# Editing a nanobody against Shewanellaceae glutaredoxin

Target, glutaredoxin from Shewanellaceae: MKNLMLILLLGFCVYQGWQDFGPRPALVPLYDAPYVAVYGRDSCGHTQRLLRELRREGLAPHYFNVDDAEVADSLHERMESQGMSTKRYDLPVVDVNAKFSIRPPLAGVRADLQATN

Starting nanobody, numbered sequentially: QVQLQESGGGLVQPGGSLRLSCAASGFTFSEYIMSWVRQAPGEGREWVSSISLYGGYTFYADSVKGRFTIARDNVKNTLYLLMDSLKSDDTAVYYCARNAEKEALIDSWGQGTQVTVSS

All structures and outcomes here are predicted, and none comes from measurement.

## 1. Phe59 and Glu103

The first mutant puts tyrosine in place of binder Phe59, which rests against target Pro34, Leu113 and Asn117, and asparagine in place of Glu103, which grazes target Tyr31. Following these edits, predicted binding is reduced. No reliable pose emerges, perhaps because the added hydroxyl suits that largely nonpolar patch poorly. The start remains the working design.

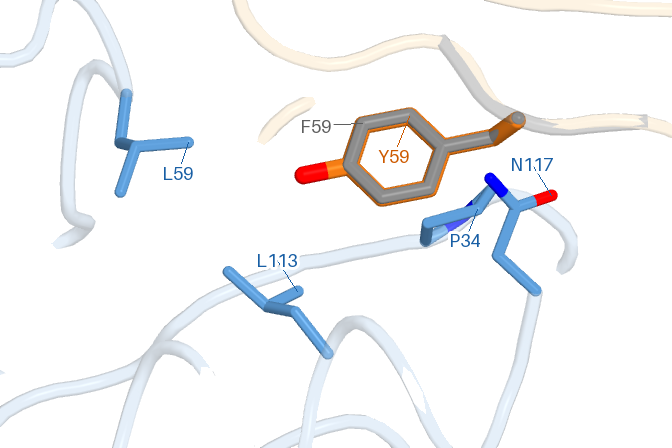
Tyrosine in place of Phe59, overlaid on the earlier pose, with the old side chain gray, the new one orange and target Pro34, Leu59, Leu113 and Asn117 blue. Each close-up shows one of several predicted models, with close polar atoms joined by dashes; a bond that most other predictions lack is treated as absent in the text.

## 2. Glu103 and Leu105

The binder's CDR3 takes histidine in place of Glu103 and methionine in place of Leu105. The glutamate brushes target Tyr31, while the leucine packs against it. Owing to this pair, the modelled complex weakens. Its geometry is too uncertain to show which edit is responsible.

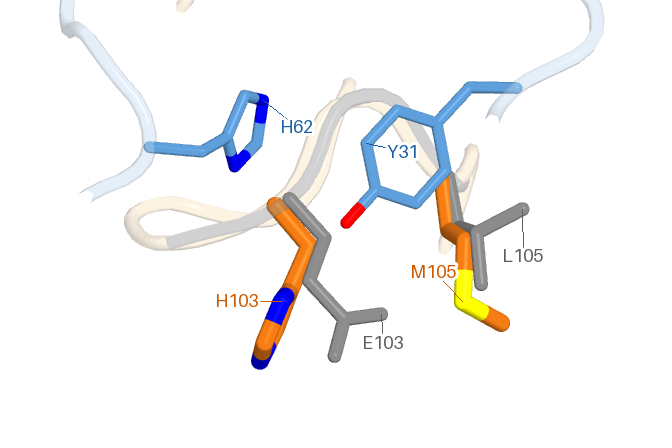
Methionine in place of Leu105 and histidine in place of Glu103, with target Tyr31 and His62.

## 3. Leu53 and Glu103

Tyrosine goes in place of binder Leu53, which lies against target Gly58 and shares a backbone hydrogen bond with it. Isoleucine goes in place of the lightly engaged Glu103. I'd call this pair a predicted loser for binding the target. The mutant cannot be placed confidently, though a bulky ring might disturb that close backbone approach.

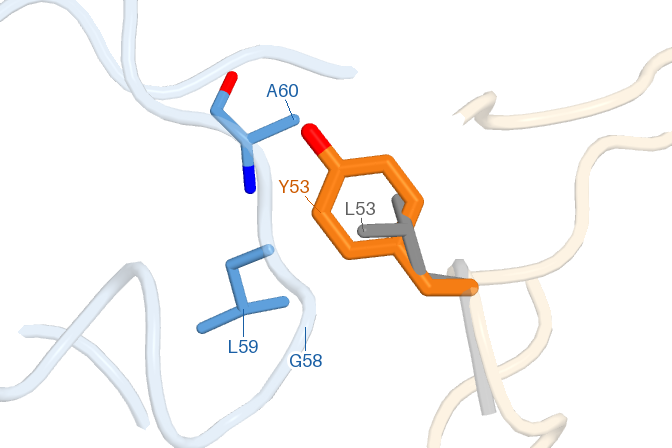
Tyrosine in place of Leu53, overlaid on the earlier pose, with target Gly58, Leu59 and Ala60.

## 4. Ala104 and Ile106

Here the binder has proline in place of Ala104, which skims target Tyr31 and His62, and phenylalanine in place of Ile106, which has no consistent contact. On this prediction, the edits would make binding stronger, so both enter the working design.

Binder Pro104 makes no steady contact, Phe106 just reaches target Ala33, and binder Tyr57 gains packing against target Glu57. These contacts explain little, but proline restricts the backbone and may help shape CDR3.

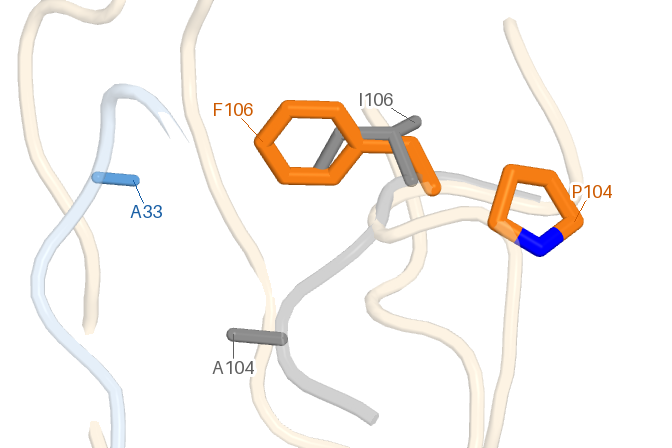
Proline in place of Ala104 and phenylalanine in place of Ile106, with target Ala33 and the old binder overlaid on the new pose.

## 5. Ser52 and Glu101

This mutant carries glycine in place of binder Ser52 and threonine in place of Glu101. The serine grazes target Gly58, and the glutamate grazes target Pro61, His62 and Tyr63. Following these edits, predicted binding is greatly enhanced, and both are carried forward.

Binder Gly52 remains marginal, but Thr101 pairs its backbone with that of target Tyr63. Binder Glu31 and Tyr54 gain hydrogen bonds to target Arg55, and binder Leu53 meets target Ala60, while bonds to target Asn117 are lost. The shorter, uncharged threonine may let the backbones approach, although glycine could contribute too.

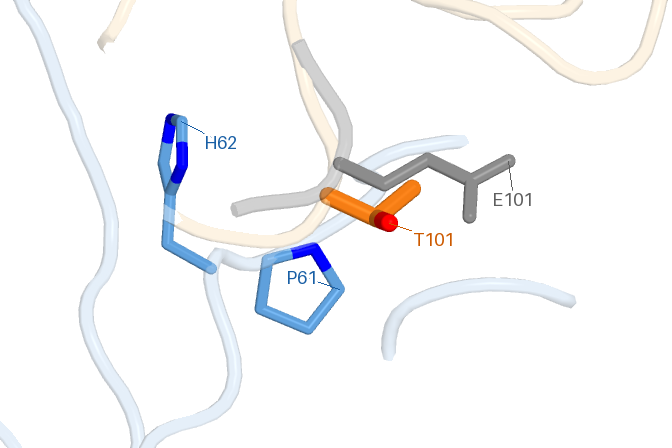
Threonine in place of Glu101, with target Pro61 and His62.

## 6. Leu53 and Tyr57

Glutamine goes in place of binder Leu53, which contacts target Gly58 and Ala60. Phenylalanine goes in place of Tyr57, which hydrogen-bonds to target Glu57 and lies against it, Leu59 and Arg110. Owing to these edits, the modelled complex weakens sharply. There is no dependable pose, but losing the tyrosine hydroxyl plausibly costs the bond to the glutamate.

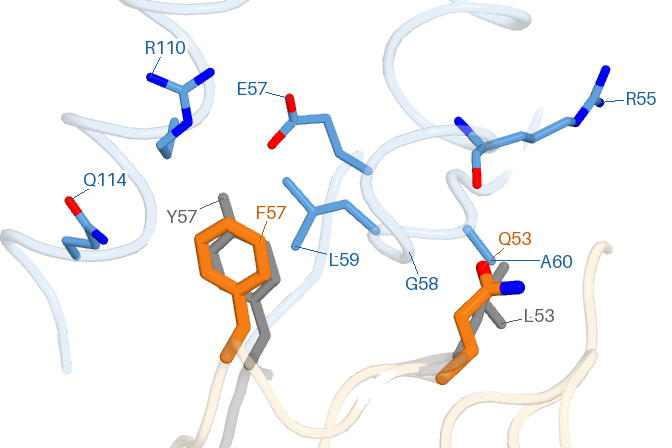
Phenylalanine in place of Tyr57 and glutamine in place of Leu53, with target Glu57, Gly58, Ala60 and Arg110.

## 7. Leu53 and Phe59

The binder gets alanine in place of Leu53, beside target Gly58 and Ala60, and histidine in place of Phe59, which covers target Pro34, Leu113 and Asn117. I'd call this a heavy loser for predicted binding. The pose is unresolved, but both edits remove hydrophobic surface, which probably thins the packing.

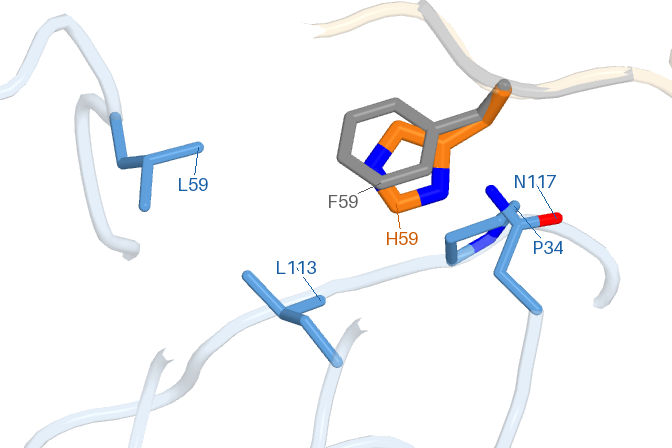
Histidine in place of Phe59, overlaid on the earlier pose, with target Pro34, Leu113 and Asn117.

## 8. Leu53 and Tyr54

Asparagine in place of binder Leu53, the neighbor of target Gly58 and Ala60, comes with arginine in place of Tyr54, which bonds to the target's Arg55 backbone and covers its Glu57 and Gly58. On this prediction, the pair would make binding much weaker. No trustworthy pose results. Lost packing and a positive charge near target Arg55 are both possible causes.

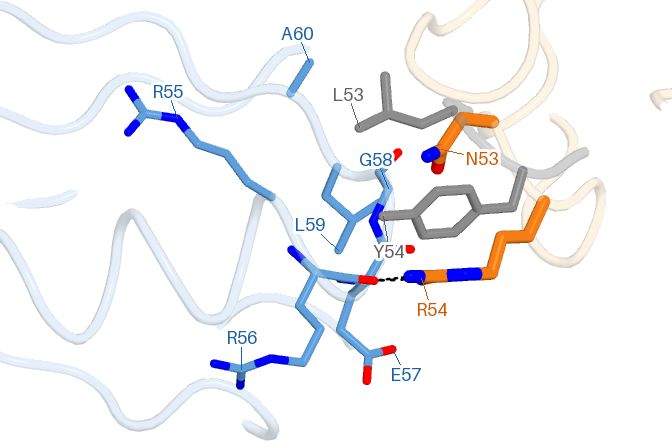
Asparagine in place of Leu53 and arginine in place of Tyr54, with target Arg55 through Ala60.

## 9. Glu31 and Thr101

This mutant has tyrosine in place of binder Glu31 and valine in place of Thr101, whose backbones bond to target Arg55 and Tyr63, respectively. Following these edits, predicted binding is greatly reduced.

The new tyrosine keeps its backbone bond, while valine bonds to target His62 instead. Binder Leu53 loses its packing against target Ala60, and binder Thr58 regains its bond to target Asn117. Valine resembles threonine without the hydroxyl, so that group may matter, but the contacts hardly explain so large a drop.

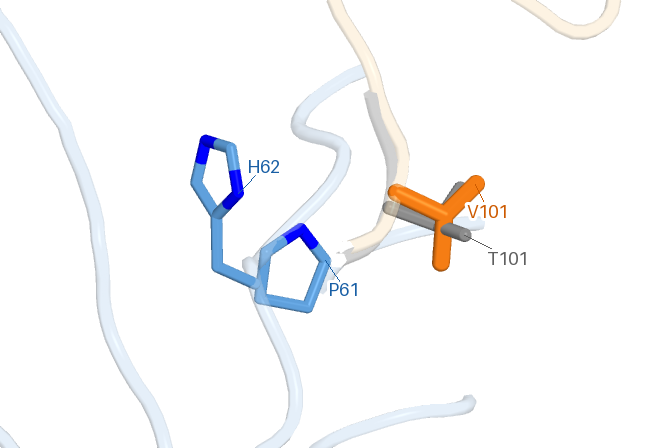
Valine in place of Thr101, with target Pro61 and His62.

## 10. Gly52 and Leu105

Tyrosine goes in place of binder Gly52, which skims target Gly58, and valine in place of Leu105, which leans on target Tyr31. Owing to these edits, the modelled complex strengthens, and this becomes the working design.

Binder Tyr52 bonds to the backbone of target Pro34 and settles against target Leu59 and Leu113, while Val105 only brushes target Tyr31. Binder Trp47, Tyr54 and Tyr57 add contacts with target Asp32, Arg56 and Gln114, respectively. The ring probably fills unused space, outweighing the backbone bonds lost at binder Glu31 and Leu53.

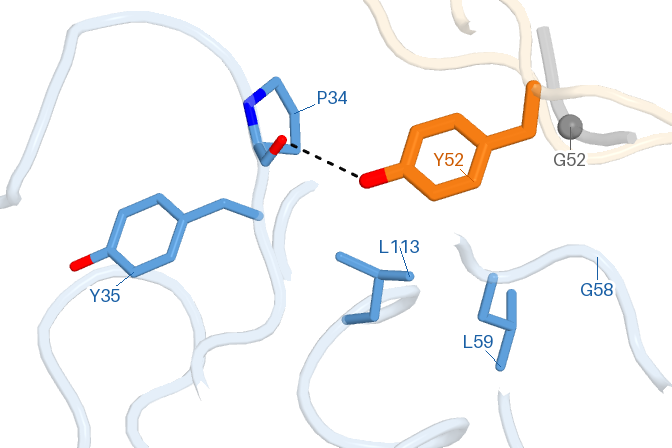
Tyrosine in place of Gly52, with target Pro34, Leu59 and Leu113.

## 11. Tyr52 and Phe59

The binder takes glycine in place of Tyr52 and tryptophan in place of Phe59. Both old rings contact target Pro34 and Leu113. I'd call this combination a loser for predicted binding.

Tryptophan keeps the phenylalanine's partners and adds target Leu59, but glycine only grazes target Gly58, and hydrogen bonds to target Arg56, Arg110 and Asn117 disappear. A larger neighboring ring apparently cannot stand in for the tyrosine.

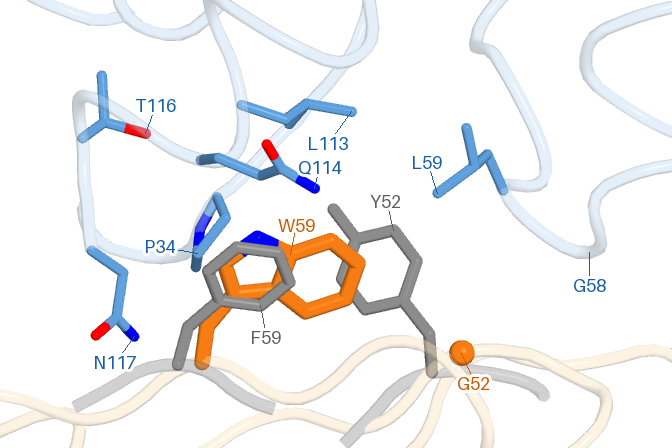
Tryptophan in place of Phe59 and glycine in place of Tyr52, with target Pro34, Gly58, Leu59 and Leu113.

## 12. Thr101 and Val105

Tryptophan goes in place of binder Thr101, whose backbone now bonds to target His62, and isoleucine in place of Val105, at the edge of target Tyr31. On this prediction, the edits would make binding far weaker.

Tryptophan lies against target Ala60 and His62, and isoleucine against target Tyr31. However, the backbone bond goes, as do those from binder Asn99 to target Tyr31 and binder Tyr54 to target Arg55. The extra bulk may push polar partners apart.

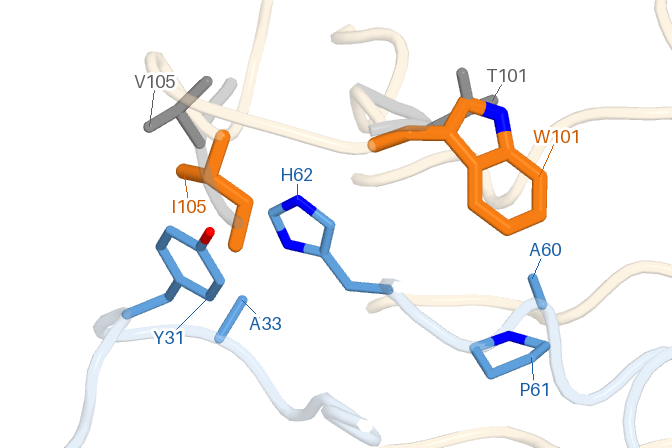
Tryptophan in place of Thr101 and isoleucine in place of Val105, with target Tyr31, Ala60 and His62.

## 13. Leu53 and Phe106

Asparagine goes in place of both binder Leu53, now only lightly touching target Gly58 and Ala60, and Phe106, now seated against target Tyr31 and Ala33. Following these edits, predicted binding is sharply reduced. No convincing pose remains, and a small amide probably cannot supply the phenyl ring's packing.

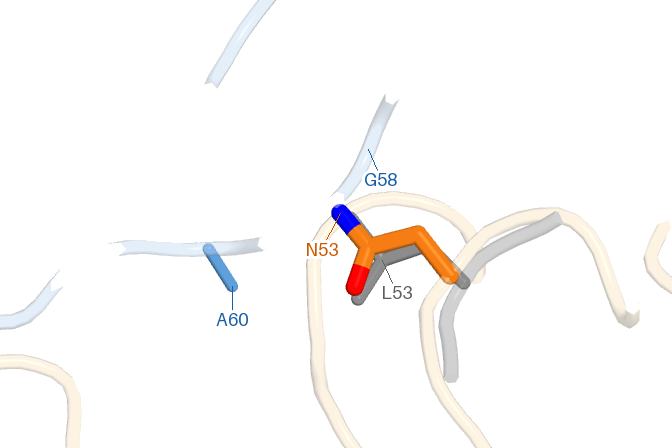
Asparagine in place of Leu53, with target Gly58 and Ala60.

## 14. Tyr52 and Pro104

Phenylalanine goes in place of binder Tyr52, which bonds to the target's Pro34 backbone, and asparagine in place of Pro104, which now nestles among target Leu30, Tyr31, His62 and Phe64. Owing to this pair, the modelled complex weakens greatly.

Phenylalanine retains packing but cannot make the hydrogen bond. Asparagine scarcely reaches target Tyr31, which also loses contacts with binder Asn99 and Phe106. The missing hydroxyl, a loosened CDR3 or both could be responsible.

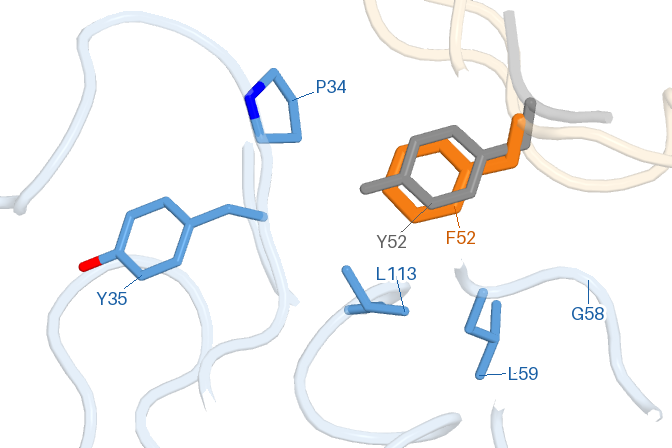
Phenylalanine in place of Tyr52, with target Pro34, Leu59 and Leu113.

## 15. Tyr57 and Ala100

This mutant has glutamine in place of binder Tyr57 and leucine in place of Ala100. The tyrosine bonds to target Glu57 and Arg110 and also lies against target Leu59 and Gln114, while the alanine grazes target His62. I'd call the pair a big predicted loser for binding. Its placement is uncertain, but flexible glutamine probably cannot match a ring that both packs and bonds, and leucine may crowd CDR3.

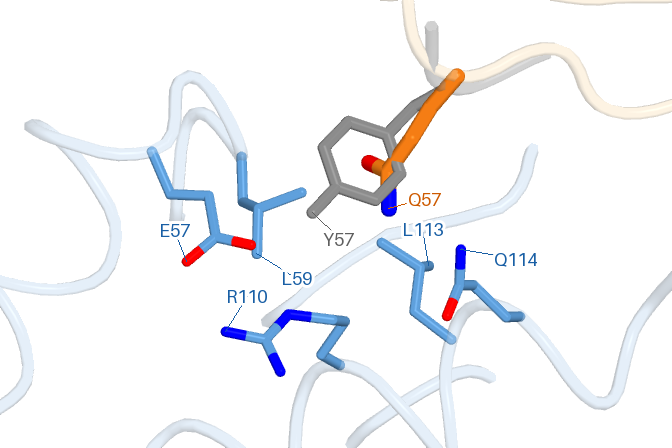
Glutamine in place of Tyr57, overlaid on the earlier pose, with target Glu57, Leu59, Arg110 and Gln114.

## 16. Tyr52 and Phe59

Histidine in place of binder Tyr52 and alanine in place of Phe59 alter both rings that share target Pro34 and Leu113. On this prediction, the edits would make binding much weaker. No clear pose emerges, and the smaller side chains likely leave the hydrophobic patch poorly covered.

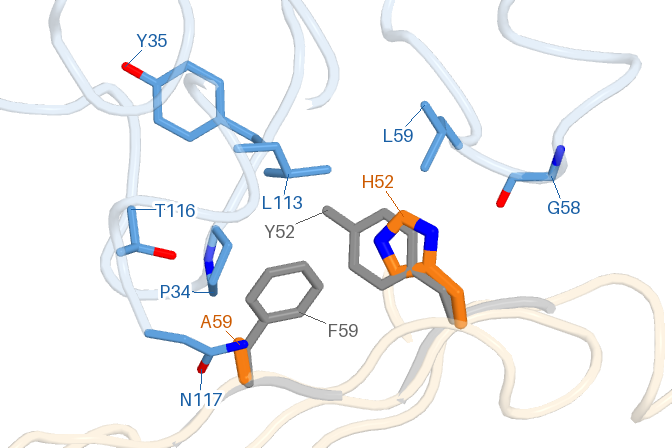
Histidine in place of Tyr52 and alanine in place of Phe59, overlaid on the earlier pose, with target Pro34, Leu59, Leu113 and Asn117.

## What this target wants from a binder

The best design is mutant 10, which carries Tyr52, Thr101, Pro104, Val105 and Phe106. Its interface is confidently modelled, and its predicted binding is far better than the start's.

Its sequence: QVQLQESGGGLVQPGGSLRLSCAASGFTFSEYIMSWVRQAPGEGREWVSSIYLYGGYTFYADSVKGRFTIARDNVKNTLYLLMDSLKSDDTAVYYCARNATKEPVFDSWGQGTQVTVSS

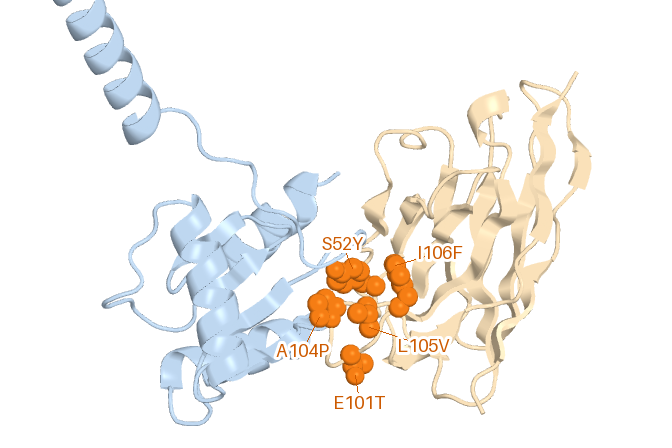
The whole final complex, with the target pale blue, the binder pale orange and side chains that differ from the start as orange spheres.

Because the edits come in pairs, preferences at single positions are inferences. The predictions favor an aromatic CDR2. Binder Tyr52 and Phe59 cover the nonpolar patch around target Pro34 and Leu113, with framework Trp47 alongside. Tyrosine suits binder positions 52, 54 and 57, where it combines packing with hydrogen bonds to the target's backbone or its Glu57 and Arg110.

In the binder's CDR3, the predictions favor compact, polar Thr101, with its backbone bonded to target His62, and nonpolar Pro104 and Phe106 around target Tyr31. Small valine is enough at binder position 105.

On the binder, they argue against shrinking the CDR2 rings, removing their hydroxyls, adding bulk at 101 or putting polar amides at 104 and 106. They also favor leaving Leu53 and Phe59 alone, since every mutant that changes either is predicted to bind less well.